# Fitting a nanobody to a charged strand and its neighbouring loops

This site on a cupin domain-containing protein from Gammaproteobacteria poses a problem of mixed chemistry. Arginines sit among aliphatic side chains along a strand, while the surrounding loops carry both acids and aromatic rings. A binder has to cover the nonpolar surface while accommodating charges of both signs.

The target sequence is: MKSLFWRFLAKLLARPSVADWIIKRAQRTPYDHLAIADGSRIIRLPHDTALWPGDSWYMRRWWFLRFGRLQIRVHHILLADIGRDMHDHPWQFRTFILRGGYLEAREQAGGVRRRMRLPGTTAAMHRGEFHRIAKVAPDGAWTLFVTWGQRQGWGFKSPAGAVIPHEEYGA

The starting nanobody (VHH) is: EVQLVESGGGLVQAGESLRLSCAASGSTSGISRMGWYRQPPGKQREGVAAINSDGVTNYAESVKGRFAISKANAKNTVYLQMNSLRPEDTAVYYCKVKIGDDDYWGQGTQVTVSS

The predicted pose of the binder on its target:
């Protein structure tokens, strides 16, 4: 029955008036954004940084609500994770797709499962699960990104299967 | 834990030179990019110069031919040689270092170029 609750909430949040209100409200509280630099490197920059010609925003980020261990962010995902290995995250999280969408590749027993994440859908990711964004809609994907619980270590899974801590990735 | 120590800023006259340095210490294995950003008064922060682990450099168009970035890998230190300084180069200059998938910023150092 919790699954039905999440599905209903996801549909409500994707109604145009609701999604627009969430996005507009969150945009009042930006924080560092992620950019692709030098053709391939993902770096963190202040949200209002003037990018070099040829650099591009990968993911824009805003706070929506911060209450103890509950953190709610709005993300505008602009580019896929092409050229990066699958990764896990330092927390459990749930996403709600507000506008646009993306194709997710997620590691599961027996291989990789691909799923379209479209407006009105939601997905959870638990600790130790690995994924990447394989493709993004032309105007990006707007998501509500909800995390809870205590932060943990995280990393990237190499093609050989070894997990590389995030502090060492890309060296 | 990573610490960045910047030095070399100050007040100079137009046409003069300054050399900025930034030393990274702590958990510094895996440095893949080092560089400099600046924030002029009342303006957005902007990239100035960067050097990757393979030695490839990038420069903002406004500083090409006047600024030179270099690194000393044994010291995990990046340098910015700033020649032929102009009043429009006045800004807070920030060192930025990418280690693994994480980014670290220095505290910033003021460079002021008077006419």
């Amino acid at each position: 029955m919790k699954s039905l609750f999440w599905r209903f909430l996801a549909k409500l949040l994707a109604r145009p008036s609701v999604a627009d209100w969430i996005i507009k409200r969150a945009q009042r509280t930006p924080y560092d954004h992620l950019a692709i630099a030098d053709g391939s490197r993902i770096i963190r920059l202040p949200h209002d940084t003037a990018l070099w010609p040829g650099d591009s925003w990968y993911m824009r980020r805003w706070w929506f609500l911060r209450f103890g261990r509950l953190q709610i962010r709005v993300h505008h995902i602009l580019l896929a994770d092409i050229g990066r290995d699958m990764h896990d995250h330092p927390w459990q999280f749930r996403t709600f797709i507000l506008r646009g969408g993306y194709l997710e590749a997620r590691e599961q027993a027996g291989g990789v499962r691909r799923r379209m994440r479209l407006p009105g859908t939601t997905a959870a990711m638990h600790r130790g699960e690995f994924h990447r964004i394989a493709k993004v809609a032309p105007d990006g994907a707007w998501t509500l990104f909800v995390t809870w619980g205590q932060r943990q270590g995280w990393g990237f899974k190499s093609p050989a299967g070894a997990v590389i801590p995030h502090e060492e990735y890309g060296a | 834990e990573v610490q960045l120590v910047e030095s070399g800023g100050g007040l100079v006259q137009a046409g003069e030179s300054l050399r900025l340095s930034c030393a990274a210490s702590g958990s510094t294995s895996g440095i893949s990019r080092m560089g400099w950003y600046r924030q002029p008064p009342g303006k957005q922060r902007e990239g100035v110069a960067a050097i990757n682990s393979d030695g490839v450099t990038n420069y903002a168009e406004s500083v090409k031919g006047r600024f030179a970035i270099s690194k000393a890998n044994a010291k995990n230190t990046v340098y910015l040689q700033m020649n032929s300084l102009r009043p429009e180069d006045t800004a807070v200059y920030y060192c930025k270092v990418k280690i693994g998938d994480d980014d670290y910023w220095g505290q910033g150092t003021q460079v002021t170029v008077s006419s």

Every structure and effect here is predicted, and none comes from a measurement. Numbering runs sequentially along each chain, without an antibody scheme. In each round, a script makes replacements in the parent sequence, meaning the best nanobody so far.

## The three CDRs at the interface

Round 1 puts isoleucine in place of Asn52, a CDR2 residue resting against target Arg41. Predicted engagement is greatly reduced relative to the parent sequence. No reliable pose emerges, so there are no contacts to explain the loss.

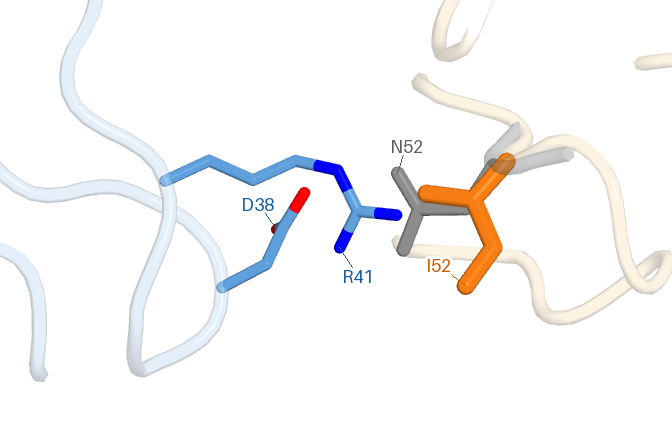
Isoleucine (orange) in place of Asn52 (gray), overlaid on the parent pose, with target Asp38 and Arg41 in blue. In every panel, a dashed line is a polar contact in that particular model; some don't hold up in repeat predictions, and the text doesn't count them.

Round 2 tries leucine in place of Asp101. This CDR3 aspartate forms a salt bridge with target Arg84, lies against Phe156 and His166, and hydrogen-bonds through its backbone to Arg44 and His166. The variant is expected to bind much less strongly. It cannot be placed with confidence, leaving the cause open.

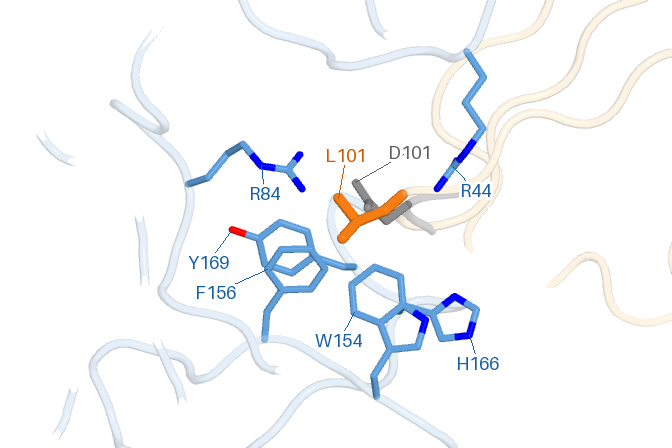
Leucine in place of Asp101, overlaid on the parent pose near target Arg44, Arg84, Phe156 and His166.

Round 3 uses proline in place of Arg33, a CDR1 residue that pairs with target Asp38 and lies across Arg41 and Ile43. Modelled affinity falls sharply, with no dependable pose. Proline cannot supply arginine's charge or reach, and may also distort the backbone.

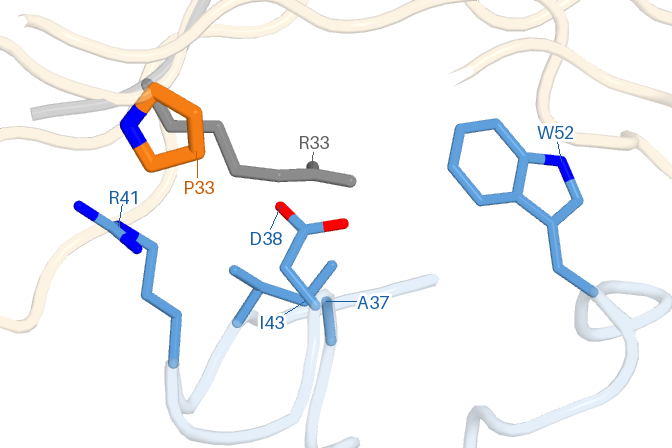
Proline in place of Arg33, overlaid on the parent pose near target Asp38, Arg41 and Ile43.

## Around target Asp38

Round 4 puts lysine in place of Asn58 in CDR2, which hydrogen-bonds to target Asp38 and touches target Trp52. The computed effect is favorable, and Lys58 joins the parent sequence. Lysine keeps the tryptophan contact and forms salt bridges with target Asp38 and Asp55. A long, positive side chain probably suits this pair of acids better than a short, neutral amide.

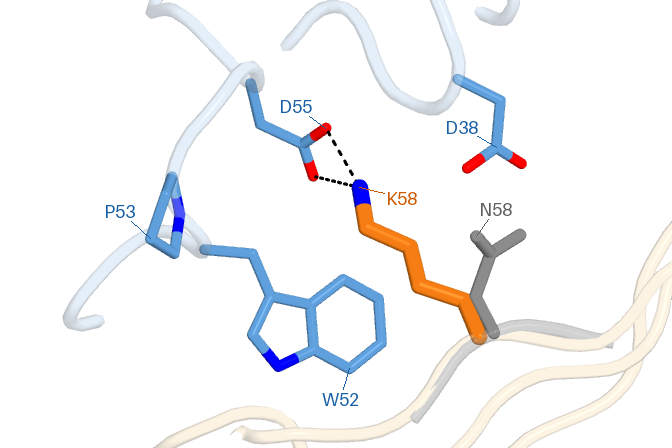
Lysine in place of Asn58, with target Asp38, Trp52 and Asp55.

Round 5 returns to isoleucine in place of Asn52, which in the new parent hydrogen-bonds to target Asp38 and Arg41. Predicted engagement improves, and Ile52 is carried forward. Its side chain rests on Asp38 while its backbone bonds to Arg41. Only Lys58 distinguishes this variant from that of round 1, so background matters: perhaps the lysine anchors CDR2 well enough for position 52 to trade polar bonding for packing.

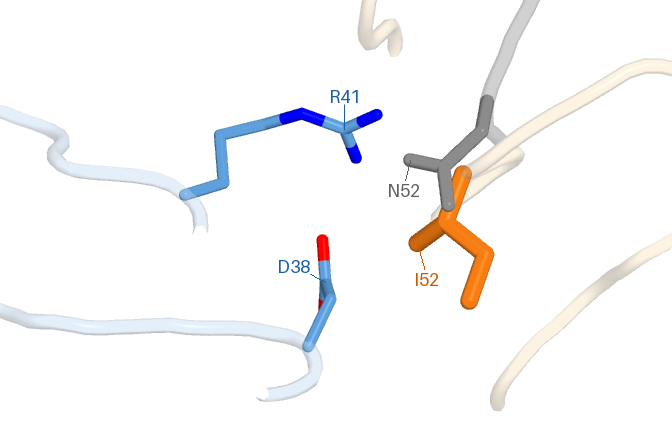
Isoleucine in place of Asn52, with target Asp38 and Arg41.

Round 6 tries lysine in place of Arg33, which bridges to target Asp38 and contacts Ile43 and the like-charged Arg41. The variant is expected to bind far more weakly. Lysine keeps the salt bridge but loses the packing, and binder Ile52 loses its bond to target Arg41. Charge alone appears insufficient; arginine's broad, flat guanidinium group probably contributes shape too.

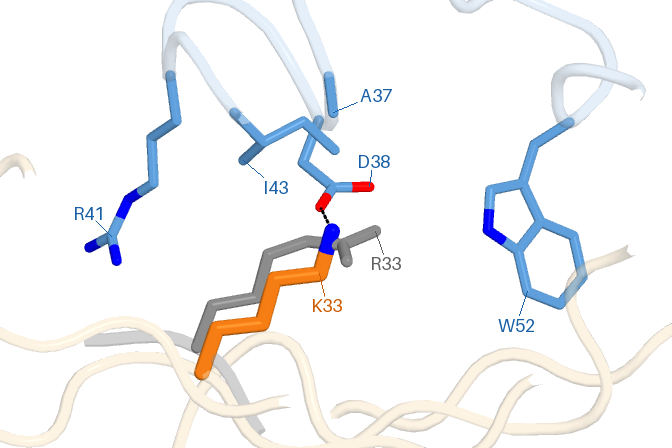
Lysine in place of Arg33, with target Asp38, Arg41 and Ile43.

## CDR3 at the aromatic patch, CDR1 and CDR2 at the strand

Round 7 puts threonine in place of Asp101, which now pairs with target Arg44 and Arg84 and touches Phe156 and Tyr169. Modelled affinity holds steady, and the parent stays. Threonine contacts target Trp154, Phe156 and Tyr169 and keeps the backbone bond to His166. That packing may offset the lost salt bridges, including one from binder Asp103 to target Arg44.

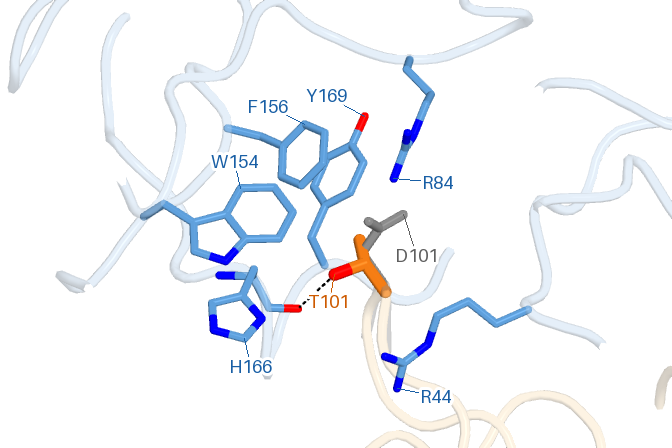
Threonine in place of Asp101, with target Arg44, Arg84, Trp154, Phe156 and Tyr169.

Round 8 uses methionine in place of Arg33, the partner of target Asp38, Arg41 and Ile43. The predicted effect is strongly unfavorable. Methionine only grazes Ile43, and binder Ile52 loses its hold on target Asp38 and Arg41. A long, neutral chain apparently supports neither arginine's contacts nor its neighbour's.

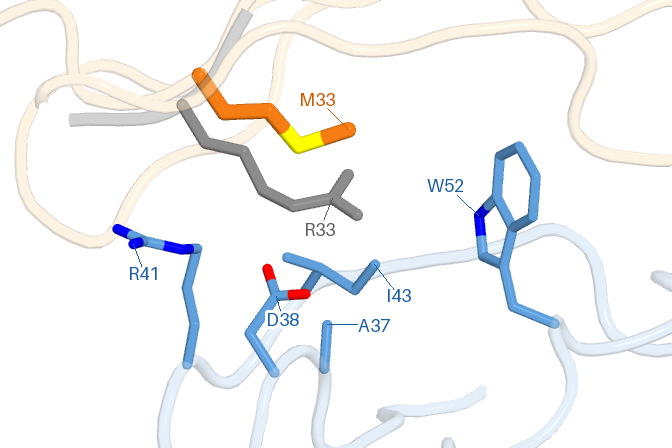
Methionine in place of Arg33, with target Asp38, Arg41 and Ile43.

Round 9 tries glycine in place of Asp102, a CDR3 residue that touches and hydrogen-bonds to target His166. Computed engagement is comparable to that of the parent, which is retained. Glycine just brushes target Arg44, and binder Asp101 loses contacts with target Arg84, Phe156 and His166. The contacts do not explain why this costs so little.

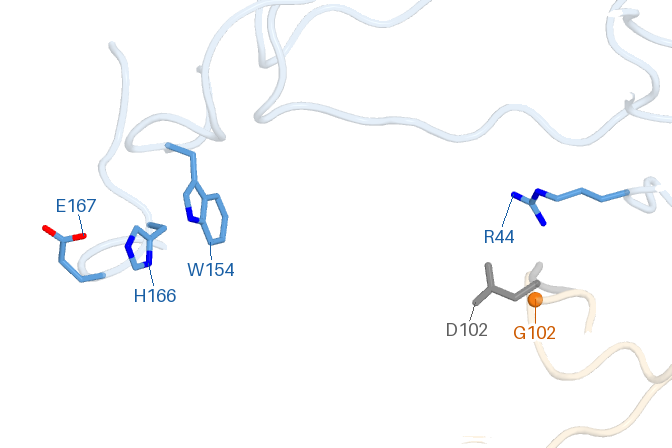
Glycine in place of Asp102, with target Arg44 and His166.

Round 10 puts phenylalanine in place of Asp101, amid target Arg44, Arg84, Phe156 and Tyr169. The variant is predicted to bind about as strongly, and is not adopted. Phenylalanine meets target Ile42, Trp154, Phe156 and His166, with backbone bonds to His166 and Tyr169. As with threonine, packing seems able to substitute for charge pairing.

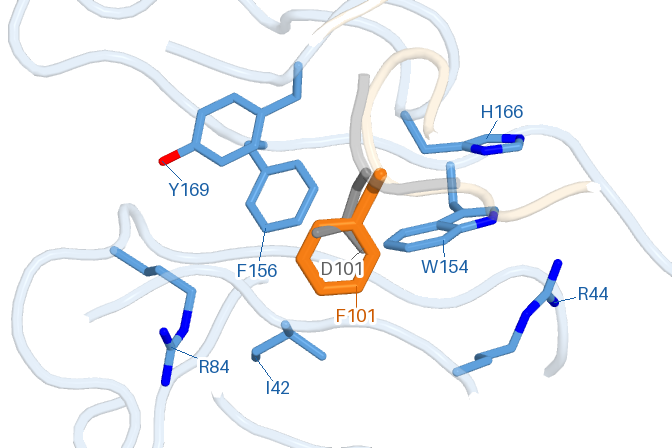
Phenylalanine in place of Asp101, with target Ile42, Trp154, Phe156, His166 and Tyr169.

Round 11 combines tryptophan in place of Arg33, which pairs with target Asp38, and leucine in place of Asp101, which pairs with target Arg44 and Arg84. Expected affinity falls steeply. Tryptophan hydrogen-bonds to Asp38 and touches target Arg41, while leucine contacts target Phe156 and Tyr169 without the backbone bond to His166 that threonine and phenylalanine keep. Either replacement, or both, could be responsible.

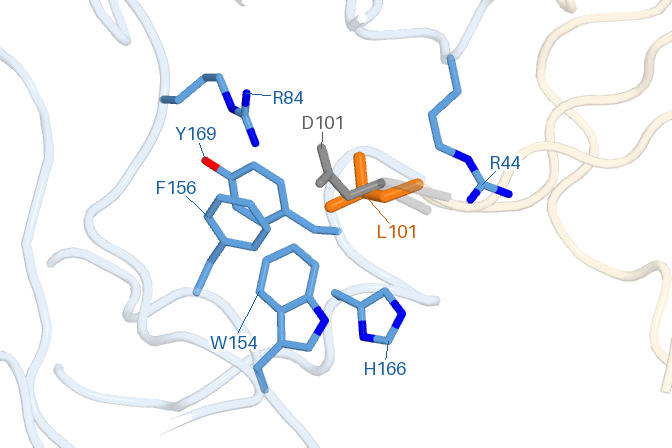
Leucine in place of Asp101, with target Phe156, His166 and Tyr169.

Round 12 tries tyrosine in place of Arg33, opposite target Asp38, Arg41 and Ile43. The modelled effect is highly unfavorable, and no trustworthy pose results. A neutral, rigid ring presumably cannot reproduce arginine's combination of charge and fit.

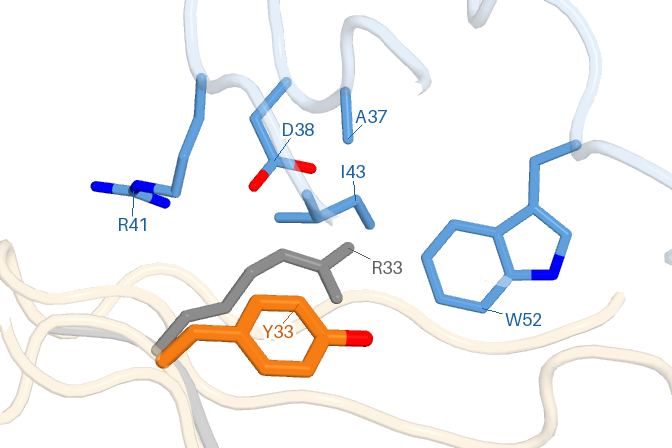
Tyrosine in place of Arg33, overlaid on the parent pose near target Asp38, Arg41 and Ile43.

Round 13 combines alanine in place of Ile52, which contacts target Asp38 and Arg41, with serine in place of Asp102, which bonds to target His166. Predicted engagement is much reduced, and the pose is uncertain. Since position 102 tolerates glycine, lost bulk at 52 is the likelier cause, but neither replacement is tested alone.

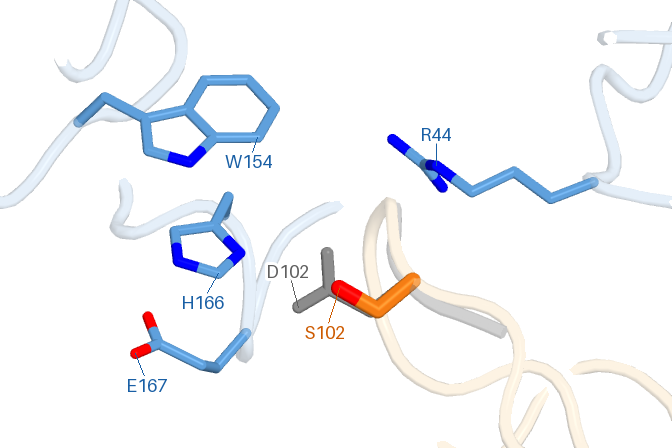
Serine in place of Asp102, overlaid on the parent pose near target Arg44 and His166.

## The target's C-terminal tail and Leu45

Round 14 introduces histidine in place of Gly30 in CDR1 and leucine in place of Lys96 in CDR3. The glycine scarcely reaches target Ala171, and the lysine leans on target Leu45. The variant is predicted to bind more strongly, and both replacements enter the parent sequence.

His30 lies against target Glu168 and Ala171, whereas Leu96 only skims target Ile43 and Leu45. Elsewhere, binder Tyr37 gains contact with target Thr49, and binder Gly100 and Trp105 bond to the backbones of target Glu167 and Arg44, respectively, although binder Lys98 leaves target Ile43. Covering the tail may help, as may removing a charge beside nonpolar residues, but the credit cannot be divided.

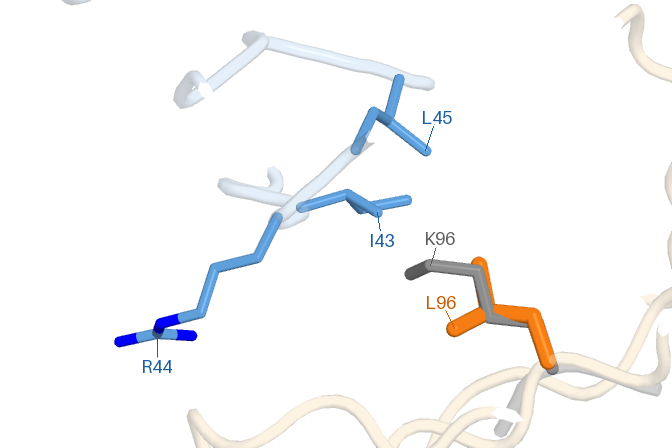
Leucine in place of Lys96, with target Ile43, Arg44 and Leu45.

## The CDR2 face and the edge of CDR3

Round 15 puts leucine in place of Lys58, which bridges target Asp38 and Asp55 and touches target Trp52. Computed affinity drops a long way. Leucine retains the tryptophan contact but neither salt bridge, supporting the inference that charge is what this position contributes.

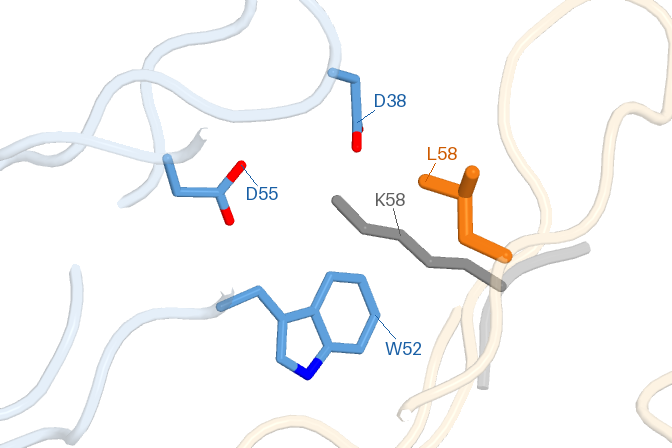
Leucine in place of Lys58, with target Asp38, Trp52 and Asp55.

Round 16 tries methionine in place of Ile52, which rests on target Asp38 and bonds through its backbone to Arg41. The predicted effect is neutral, so isoleucine stays. Methionine keeps the packing without the hydrogen bond, suggesting that similar nonpolar bulk suffices in this background.

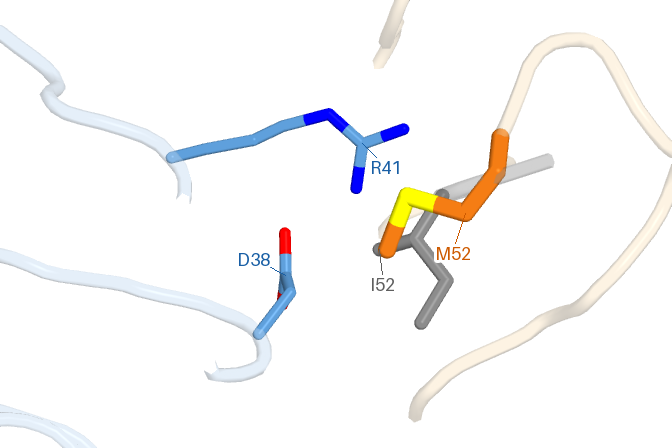
Methionine in place of Ile52, with target Asp38 and Arg41.

Round 17 uses valine in place of Ile99, a CDR3 residue in only marginal contact with target His166 and Glu167. Modelled engagement is comparable, and the parent is unchanged. Valine is just as peripheral, so the missing carbon probably contributes little.

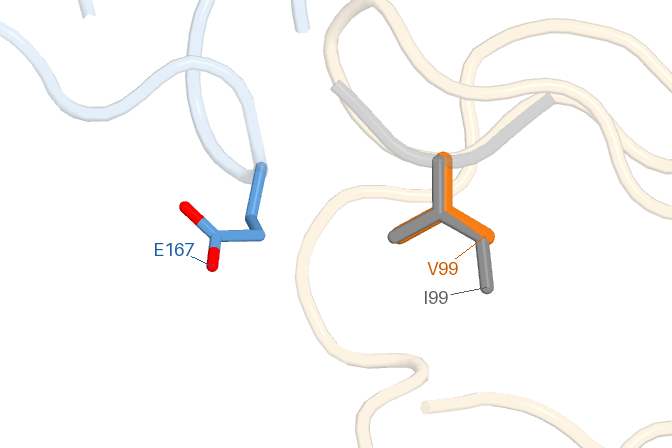
Valine in place of Ile99, with target Glu167.

## What this target wants from a binder

The best design comes from round 14 and carries His30, Ile52, Lys58 and Leu96. It is predicted to bind far better than the start, with moderate confidence in the modelled interface.

Its sequence is: EVQLVESGGGLVQAGESLRLSCAASGSTSHISRMGWYRQPPGKQREGVAAIISDGVTKYAESVKGRFAISKANAKNTVYLQMNSLRPEDTAVYYCLVKIGDDDYWGQGTQVTVSS

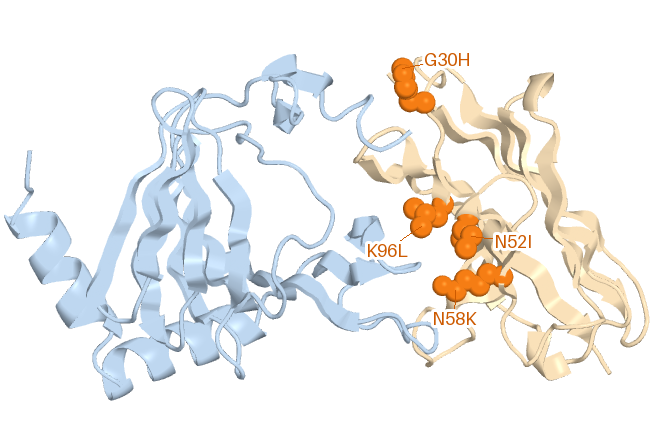
The final complex, with the target pale blue, the nanobody pale orange and the side chains that differ from the start as orange spheres.

The predictions favor positive charge around target Asp38 and Asp55, supplied by binder Arg33 and Lys58. They strongly disfavor leucine at 58 and every tested alternative at 33, even lysine. With Lys58 present, they favor a sizeable nonpolar residue at 52, either isoleucine or methionine. His30 and Leu96 are supported as a pair.

In CDR3, position 101 accepts aspartate, threonine or phenylalanine, each modelled with a backbone bond to target His166, while both variants with leucine there fare badly. Valine at 99 and glycine at 102 are tolerated, but alanine at 52 combined with serine at 102 is best avoided. Binder Lys98 and Asp103 and framework residues Tyr37, Gln44, Arg45 and Trp105 line the target's strand and the loop after it; their contacts suggest keeping them, though no round tests them.